User: The target is a cyclophilin-like domain-containing protein: MKQIMGATFLAAVLTLNLGGSALAQDRIVISSDWGKVTAELADNAAARALSAMLPLTIEMDDHLRQEKTGDLPAALPAAPRQRDFSAGTLGLWSAGDFVIYYREGRVPQPGIVILGQIQGDVSIFDRPGKLTIKVEKTR

The starting nanobody is: QLQLVESGGGLVQAGGSLRLSCTASGSSYGMGWFRQGPGKEREFVAYINLKIGITYYADSVKGRFTISRDNAKNTLYLQMNSLKSEDTAVYYCAAKLGPGSGAFDVWGKGTRVTVSS

A model of the two together, with the target as the first chain:
Amino acid sequence: MKQIMGATFLAAVLTLNLGGSALAQDRIVISSDWGKVTAELADNAAARALSAMLPLTIEMDDHLRQEKTGDLPAALPAAPRQRDFSAGTLGLWSAGDFVIYYREGRVPQPGIVILGQIQGDVSIFDRPGKLTIKVEKTR
Amino acid sequence: QLQLVESGGGLVQAGGSLRLSCTASGSSYGMGWFRQGPGKEREFVAYINLKIGITYYADSVKGRFTISRDNAKNTLYLQMNSLKSEDTAVYYCAAKLGPGSGAFDVWGKGTRVTVSS
């Protein structure tokens, strides 16, 4: 008997479960006249500083038909930046511009800090116009 | 229509200082500085949100450069200290007409800074 078929499967399946260990992050609720979503904050210094200043009320504008954005009351500390984003990303552009992305894409320099990810229907933000949001912790 | 005019570029020795100015013909949401060195892509330098005064700097200039605004004169400044040869570039003033992570909407024509060793 011989091995005719190499079963070179991607046995890197084990990676799957390690992702769940990031459950220590704070969760938040973002509520507005257009609806309500929850999000998980990322594990970085900027996201922790954002969490420490909640609750917040932020007036948001639509920008580029991809995002809602508004000002934070204070700068957040530095954290790693990246340029790619997905629908539902909570981002920090500059040091004080809070962003809810409702589409995926790529930003120009200087990039964004990932502050968190919305869980739920991000499409509630996918329309033009201003929106006032309230951002609060959950337990 | 918003127009931006930079000034203050020139030749300076390494370790020296230079102050750039950008006069704006109107208001904007935020303003910043970008630069393009020889053979390089344009890169971000500094930004200020004009509504609340929050600033942000590229890591390469943090601690050496300071962005500021004179509201009465509608003028943005970039104070550049401890200059290095790698700071040689054309410096562009740019403005955003709204918040967010998109491209800057309005650009000046640039002012050249050369740092000699």

All structures and changes in binding here are predictions, not measurements.

Assess whether Y47F in the binder, numbering each chain sequentially, damages binding to the target.

Expert: It doesn't; predicted binding is stable. At the start of CDR2, either ring rests against target W93 and S94, so the hydroxyl seems dispensable. Binder Y29 also gains a hydrogen bond to target D97, but the starting design remains the reference, the best so far, on which the next step builds.

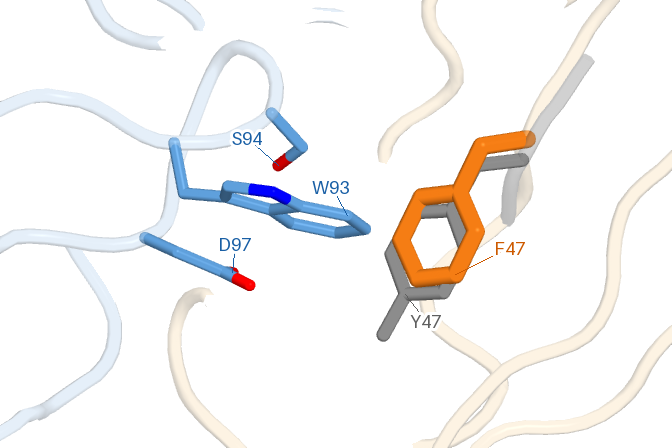
Y47F beside target W93, S94 and D97, with the old side chain gray, the new one orange and target residues blue. The close-ups each come from a single predicted structure, whose polar contacts are dashed; the text follows the consensus of the predictions, so the two can differ.

User: Does Y56A improve binding to the target?

Expert: No, it makes predicted binding far worse. Y56, at the far end of CDR2, hydrogen-bonds to target R81 and lies against R81, S94, A95 and P110. The variant cannot be placed reliably, probably because a methyl group covers too little of that patch.

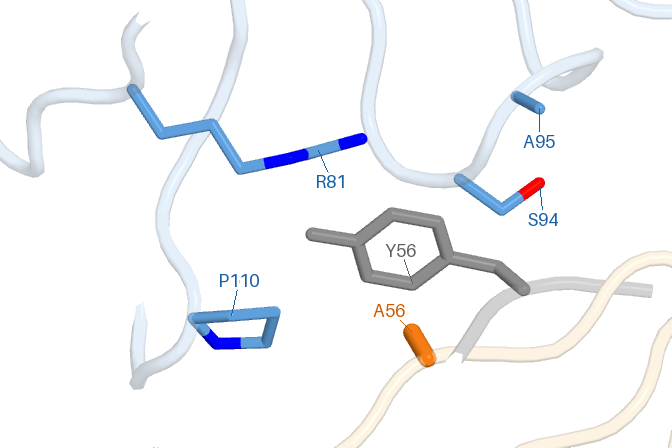
Y56A with target R81, S94, A95 and P110.

User: True or false: K96N would cost the binder some of its binding.

Expert: True, the predicted loss is large. K96 in CDR3 leans on target W93, and with asparagine no dependable complex emerges. Lysine's long hydrocarbon stem may give the indole a surface that a short amide cannot.

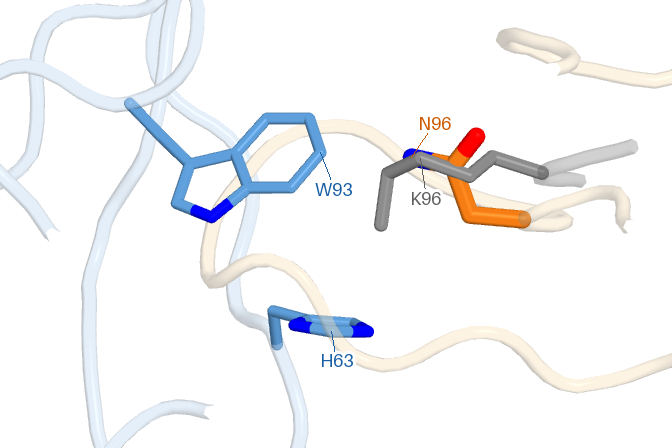
K96N near target H63 and W93.

User: Say whether G102Y hurts or helps binding.

Expert: It hurts in the prediction. The backbone of G102 in CDR3 hydrogen-bonds to target H63, whereas the variant's placement is uncertain. Tyrosine may crowd the loop or disfavor a bend that glycine allows.

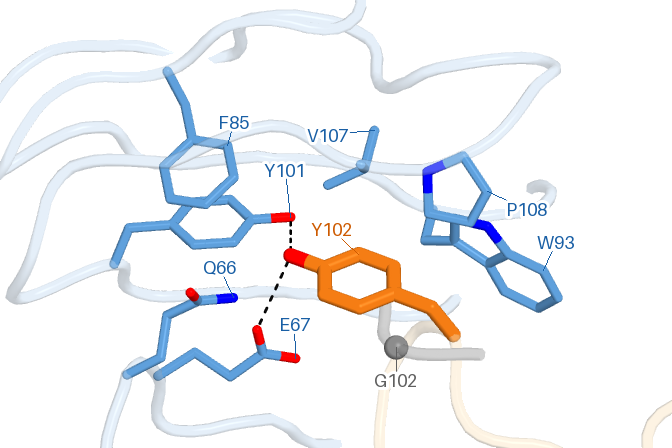
G102Y among target Q66, E67, W93, Y101 and V107.

User: Briefly: P99L/F104V and binding?

Expert: The pair is predicted to impair it severely. In the reference CDR3, P99 touches target T69 and F104 meets target W93. The variant has no convincing bound arrangement. Losing the aromatic contact could be responsible, but this step cannot separate the substitutions.

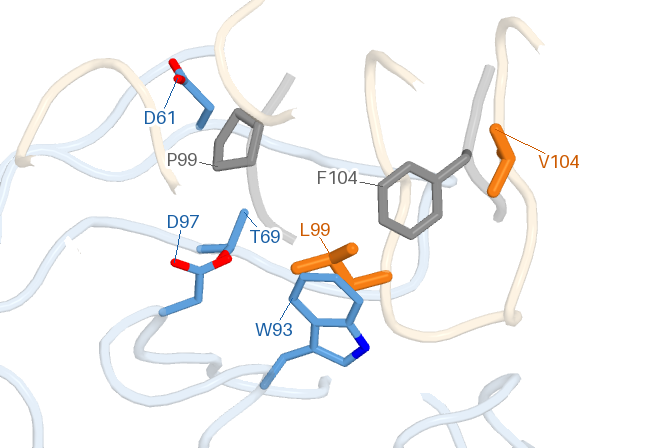
P99L/F104V laid onto the reference pose, with target T69, W93 and D97.

User: Is I54F harmful or helpful to the complex?

Expert: Harmful, as modelled. I54 in CDR2 nestles against the small target loop residues A74, A75, A95 and G96. Phenylalanine leaves the binding mode unresolved, perhaps because its flat ring fits there less well than a branched chain.

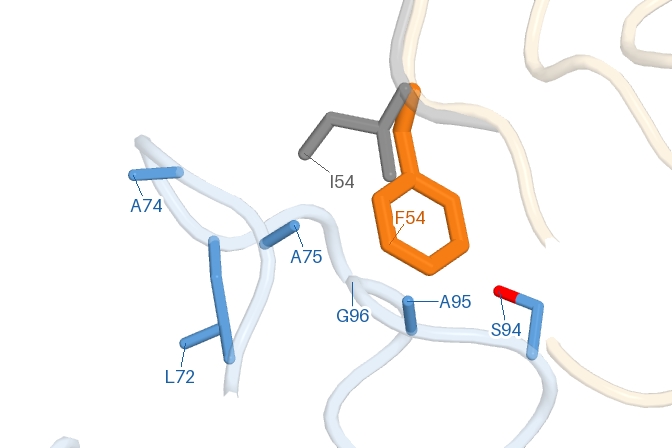
I54F laid onto the reference pose, with target A74, A75, A95 and G96.

User: Assess whether I54S/P99G damages binding.

Expert: It does; predicted binding suffers, and no reliable fit emerges. Small, polar serine would probably give up I54's nonpolar contact with the target's alanines, while glycine removes the ring that meets target T69. This step alone cannot assign the blame.

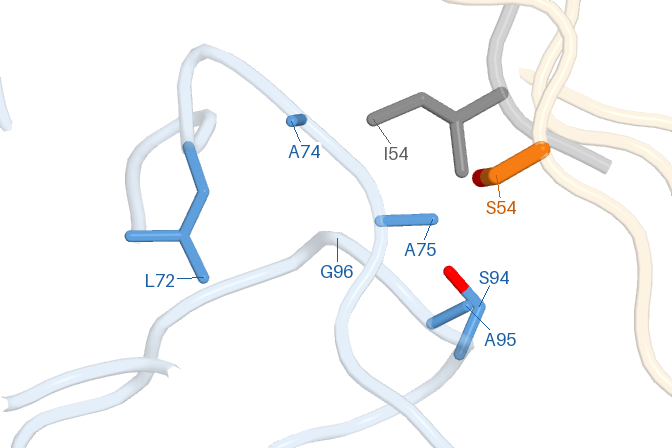
I54S beside target A74, A75, A95 and G96.

User: Does F104H improve binding?

Expert: No, computed binding is far worse, with no trustworthy placement. Histidine keeps a ring but is smaller and more polar, which suggests that target W93 needs the hydrophobic face of binder F104.

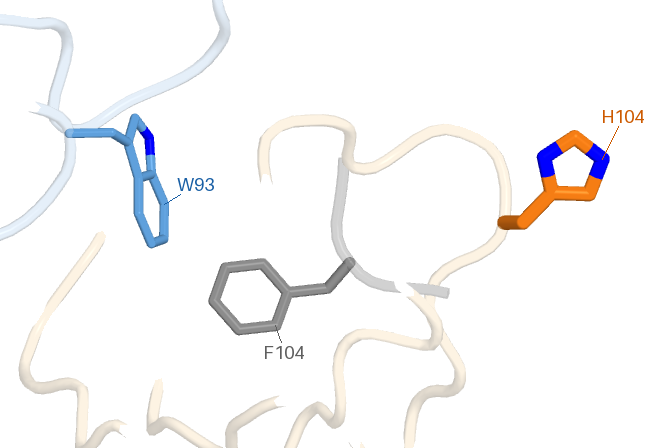
F104H laid onto the reference pose beside target W93.

User: True or false: P99G alone would cost the binder some binding.

Expert: False; it gains predicted binding and becomes the reference. Proline's contact with target T69 gives way to a backbone hydrogen bond with target H63, plausibly because glycine lets CDR3 settle against that strand. This also points to I54S as the liability in I54S/P99G.

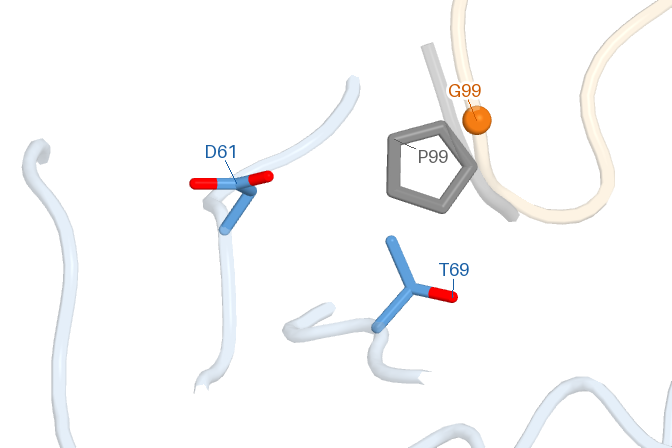
P99G near target D61 and T69.

User: Say whether G100W hurts or helps binding.

Expert: It hurts predicted binding badly. G100 in CDR3 only grazes target H63, E67, T69 and W93, but light contact need not mean spare room. The variant's position is unresolved, and the indole is probably too large for the gap.

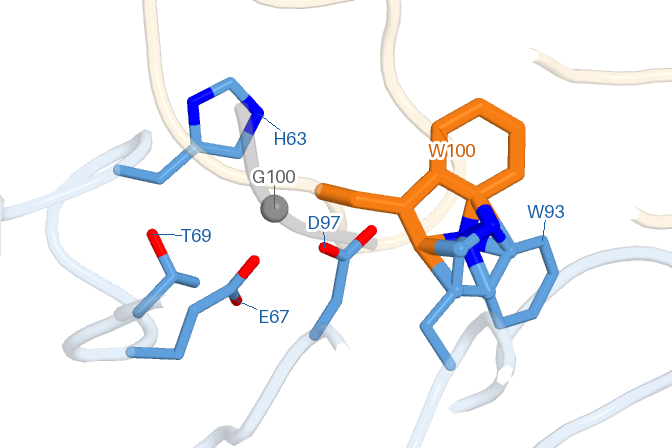
G100W among target H63, E67, T69, W93 and D97.

User: Briefly: G100L/S101V and binding?

Expert: Predicted binding is greatly impaired, with no clear bound structure. Binder S101 hydrogen-bonds to target E67 and Y101 and touches W93 and V107. Valine lacks its hydroxyl, and leucine adds bulk next door, so either could explain the loss.

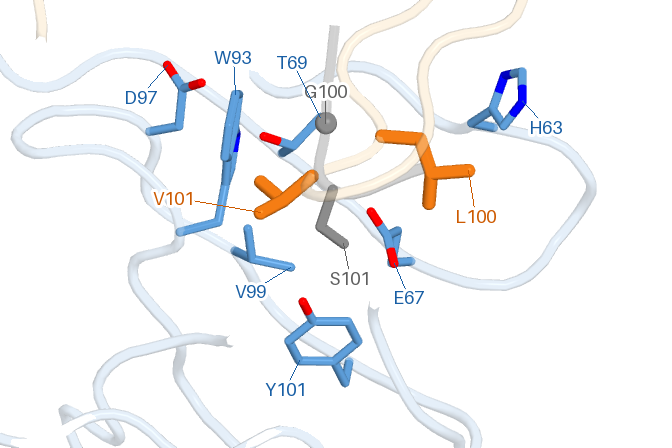
G100L/S101V with target H63, E67, W93 and Y101.

User: Is Y47Q/G99D harmful or helpful to the complex?

Expert: Very harmful in the prediction, which cannot settle on a placement. Glutamine removes the ring lying against target S94. Aspartate adds charge and may restrict the backbone that bonds to target H63. Their separate effects are unknown.

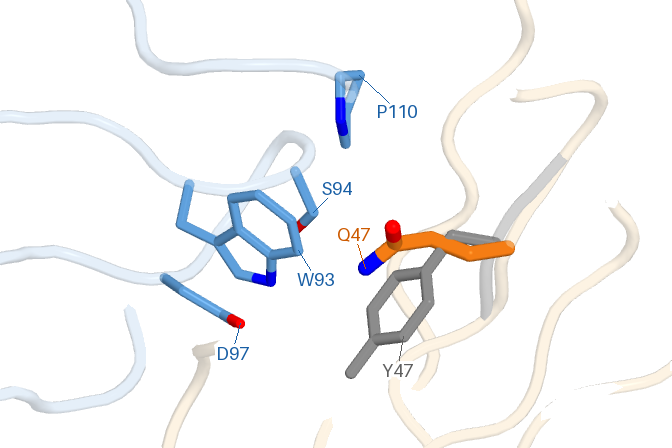
Y47Q laid onto the reference pose, with target W93, S94, D97 and P110.

User: Assess whether Y29T/F104Q damages binding.

Expert: It does; modelled binding falls sharply and the geometry becomes uncertain. Y29 in CDR1 only brushes target D71, while F104 sits against target W93. Polar glutamine is the likelier cause, given F104H, though Y29T may contribute.

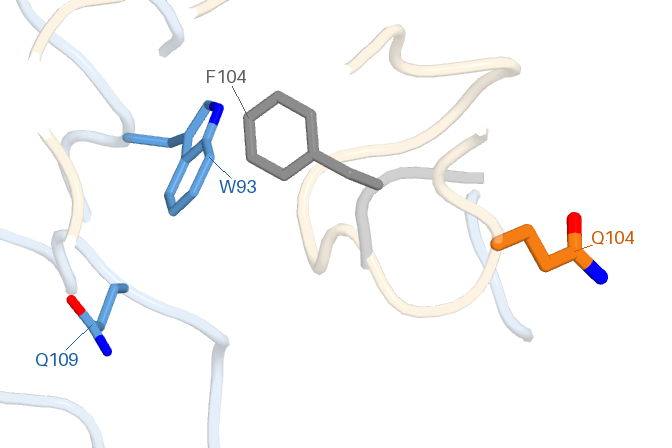
F104Q laid onto the reference pose, with target W93 and Q109.

User: Does Y56W improve binding?

Expert: Yes, the predicted gain is large, and Y56W joins P99G in the reference. Tryptophan gives up the hydrogen bond to target R81, but still covers R81, S94, A95 and P110 and now reaches W93. Backbone hydrogen bonds appear from binder G100 to target D97 and from binder S101 to target H63. Binder R42 and F44 lose their bonds to target Q109, as does binder N49 to target D97. The broader ring and the new CDR3 bonds apparently outweigh those losses.

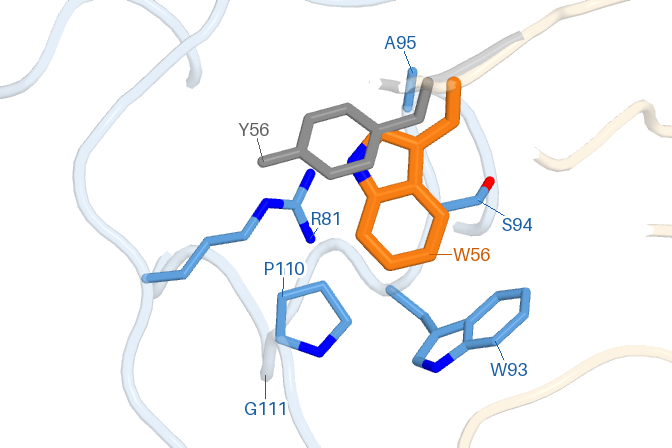
Y56W with target R81, W93, S94, A95 and P110.

User: True or false: Y47F/I52T would cost the binder some binding.

Expert: False; computed binding improves, and both substitutions enter the reference. F47 still meets target W93 and S94, and T52 in CDR2 still touches target D71. Binder Y29 gains packing and a hydrogen bond with target D97, while binder G100 loses its bond there. Polar threonine may suit the aspartate better than isoleucine does. Y47F alone is neutral in the starting design, but the background now differs, so neither substitution gets sole credit.

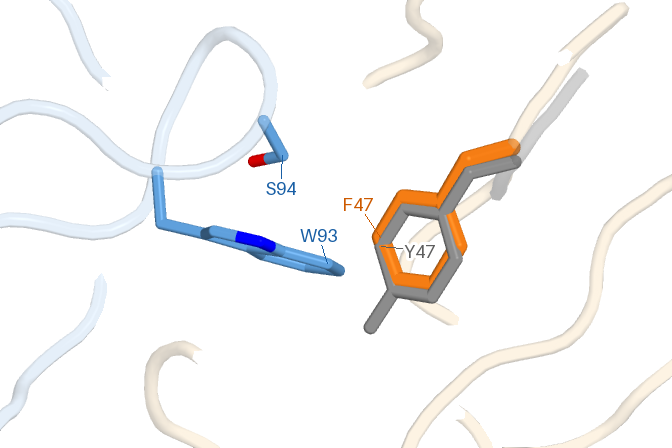
Y47F beside target W93 and S94.

User: Say whether G100A hurts or helps binding.

Expert: Neither, as predicted, so the reference keeps glycine. Alanine turns glancing contacts into packing against target T69, W93 and D97 and adds a backbone hydrogen bond to W93, while binder N49 bonds to target D97. However, binder Y29 loses its bond to target D71, G99 its bond to target H63, and S101 its contact with target W93. The gains and losses seem to cancel.

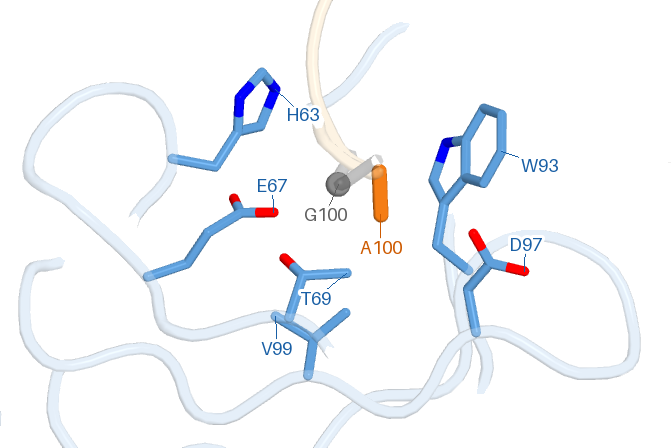
G100A among target H63, T69, W93 and D97.

User: Briefly: S101H and binding?

Expert: It is expected to impair binding heavily. Histidine keeps the backbone bond to target E67 and touches E67, Y101 and V107. Gone are serine's side-chain hydrogen bonds to target E67 and Y101, its backbone bond to H63 and its contact with W93. A new bond from binder N49 to target D97 does not compensate, suggesting that this site needs a small hydroxyl side chain.

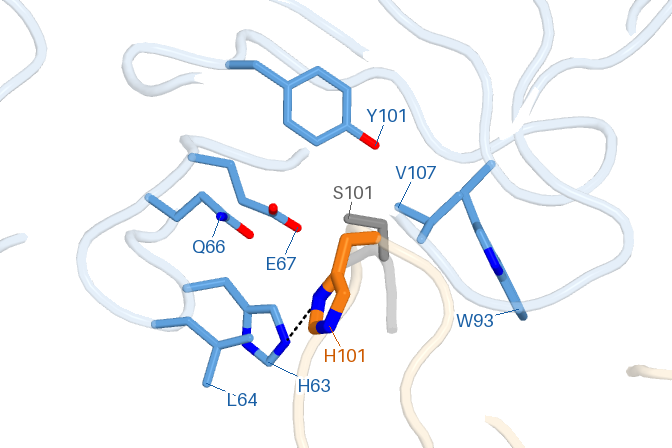
S101H with target H63, E67, W93, Y101 and V107.

User: Is F47Y/W56Y harmful or helpful to the complex?

Expert: Harmful by prediction, so the reference stands. Y56 recovers its hydrogen bond to target R81, and binder R42 and F44 recover theirs to target Q109. Yet both tyrosines miss target W93, and Y56 also misses target A95. Binder Y29 lets go of target D97, and S101 loses its bond to target H63. Packing around W93 appears to matter more than the recovered bonds, though the two reversions are not separated here.

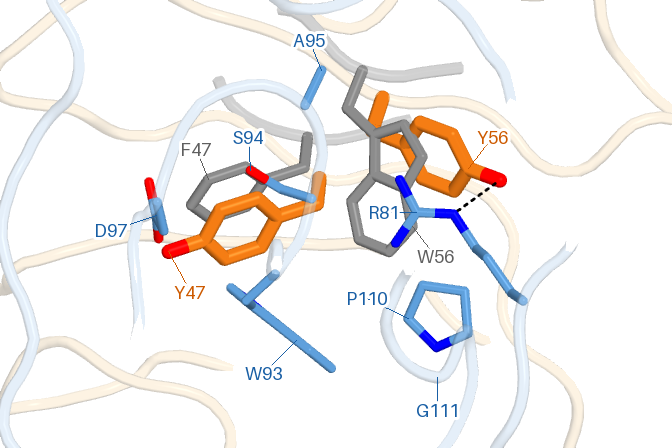
F47Y/W56Y with target R81, W93, S94, A95 and P110.

User: Which design is best overall?

Expert: The one carrying Y47F/I52T/Y56W/P99G has a confidently modelled interface and is predicted to bind far better than the start. Its sequence is: QLQLVESGGGLVQAGGSLRLSCTASGSSYGMGWFRQGPGKEREFVAFINLKTGITWYADSVKGRFTISRDNAKNTLYLQMNSLKSEDTAVYYCAAKLGGGSGAFDVWGKGTRVTVSS

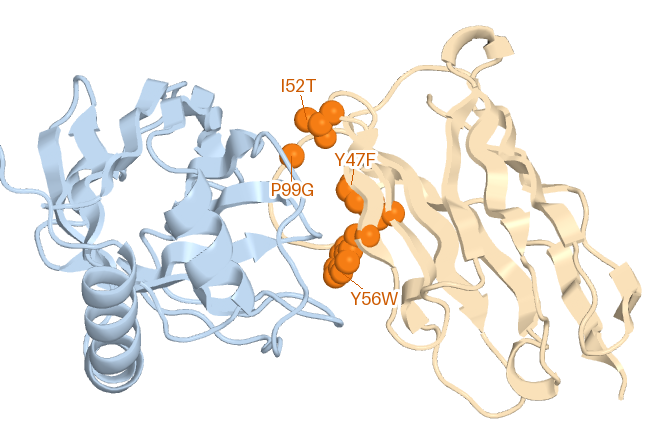
The whole final complex, with the target pale blue, the binder pale orange and side chains that differ from the start as orange spheres.

User: What does this target want from a binder?

Expert: The predictions favor surrounding target W93 with nonpolar surface: tryptophan at binder position 56, phenylalanine at 104, an aromatic ring at 47 and the long stem of K96. Binder I54 suits the alanine-rich target loops better than an aromatic or, apparently, a small polar residue.

In CDR3 they favor small residues: glycine at 99 for a backbone bond to target H63, glycine or alanine at 100, serine at 101 to bond with target E67 and Y101, and glycine at 102. Target D71 takes polar partners, with hydrogen bonds from binder Y29 and N49, a salt bridge from K51, and T52 alongside.

They argue against bulky side chains at binder positions 100 to 102, shortening 56 or 96, and making 104 smaller or more polar.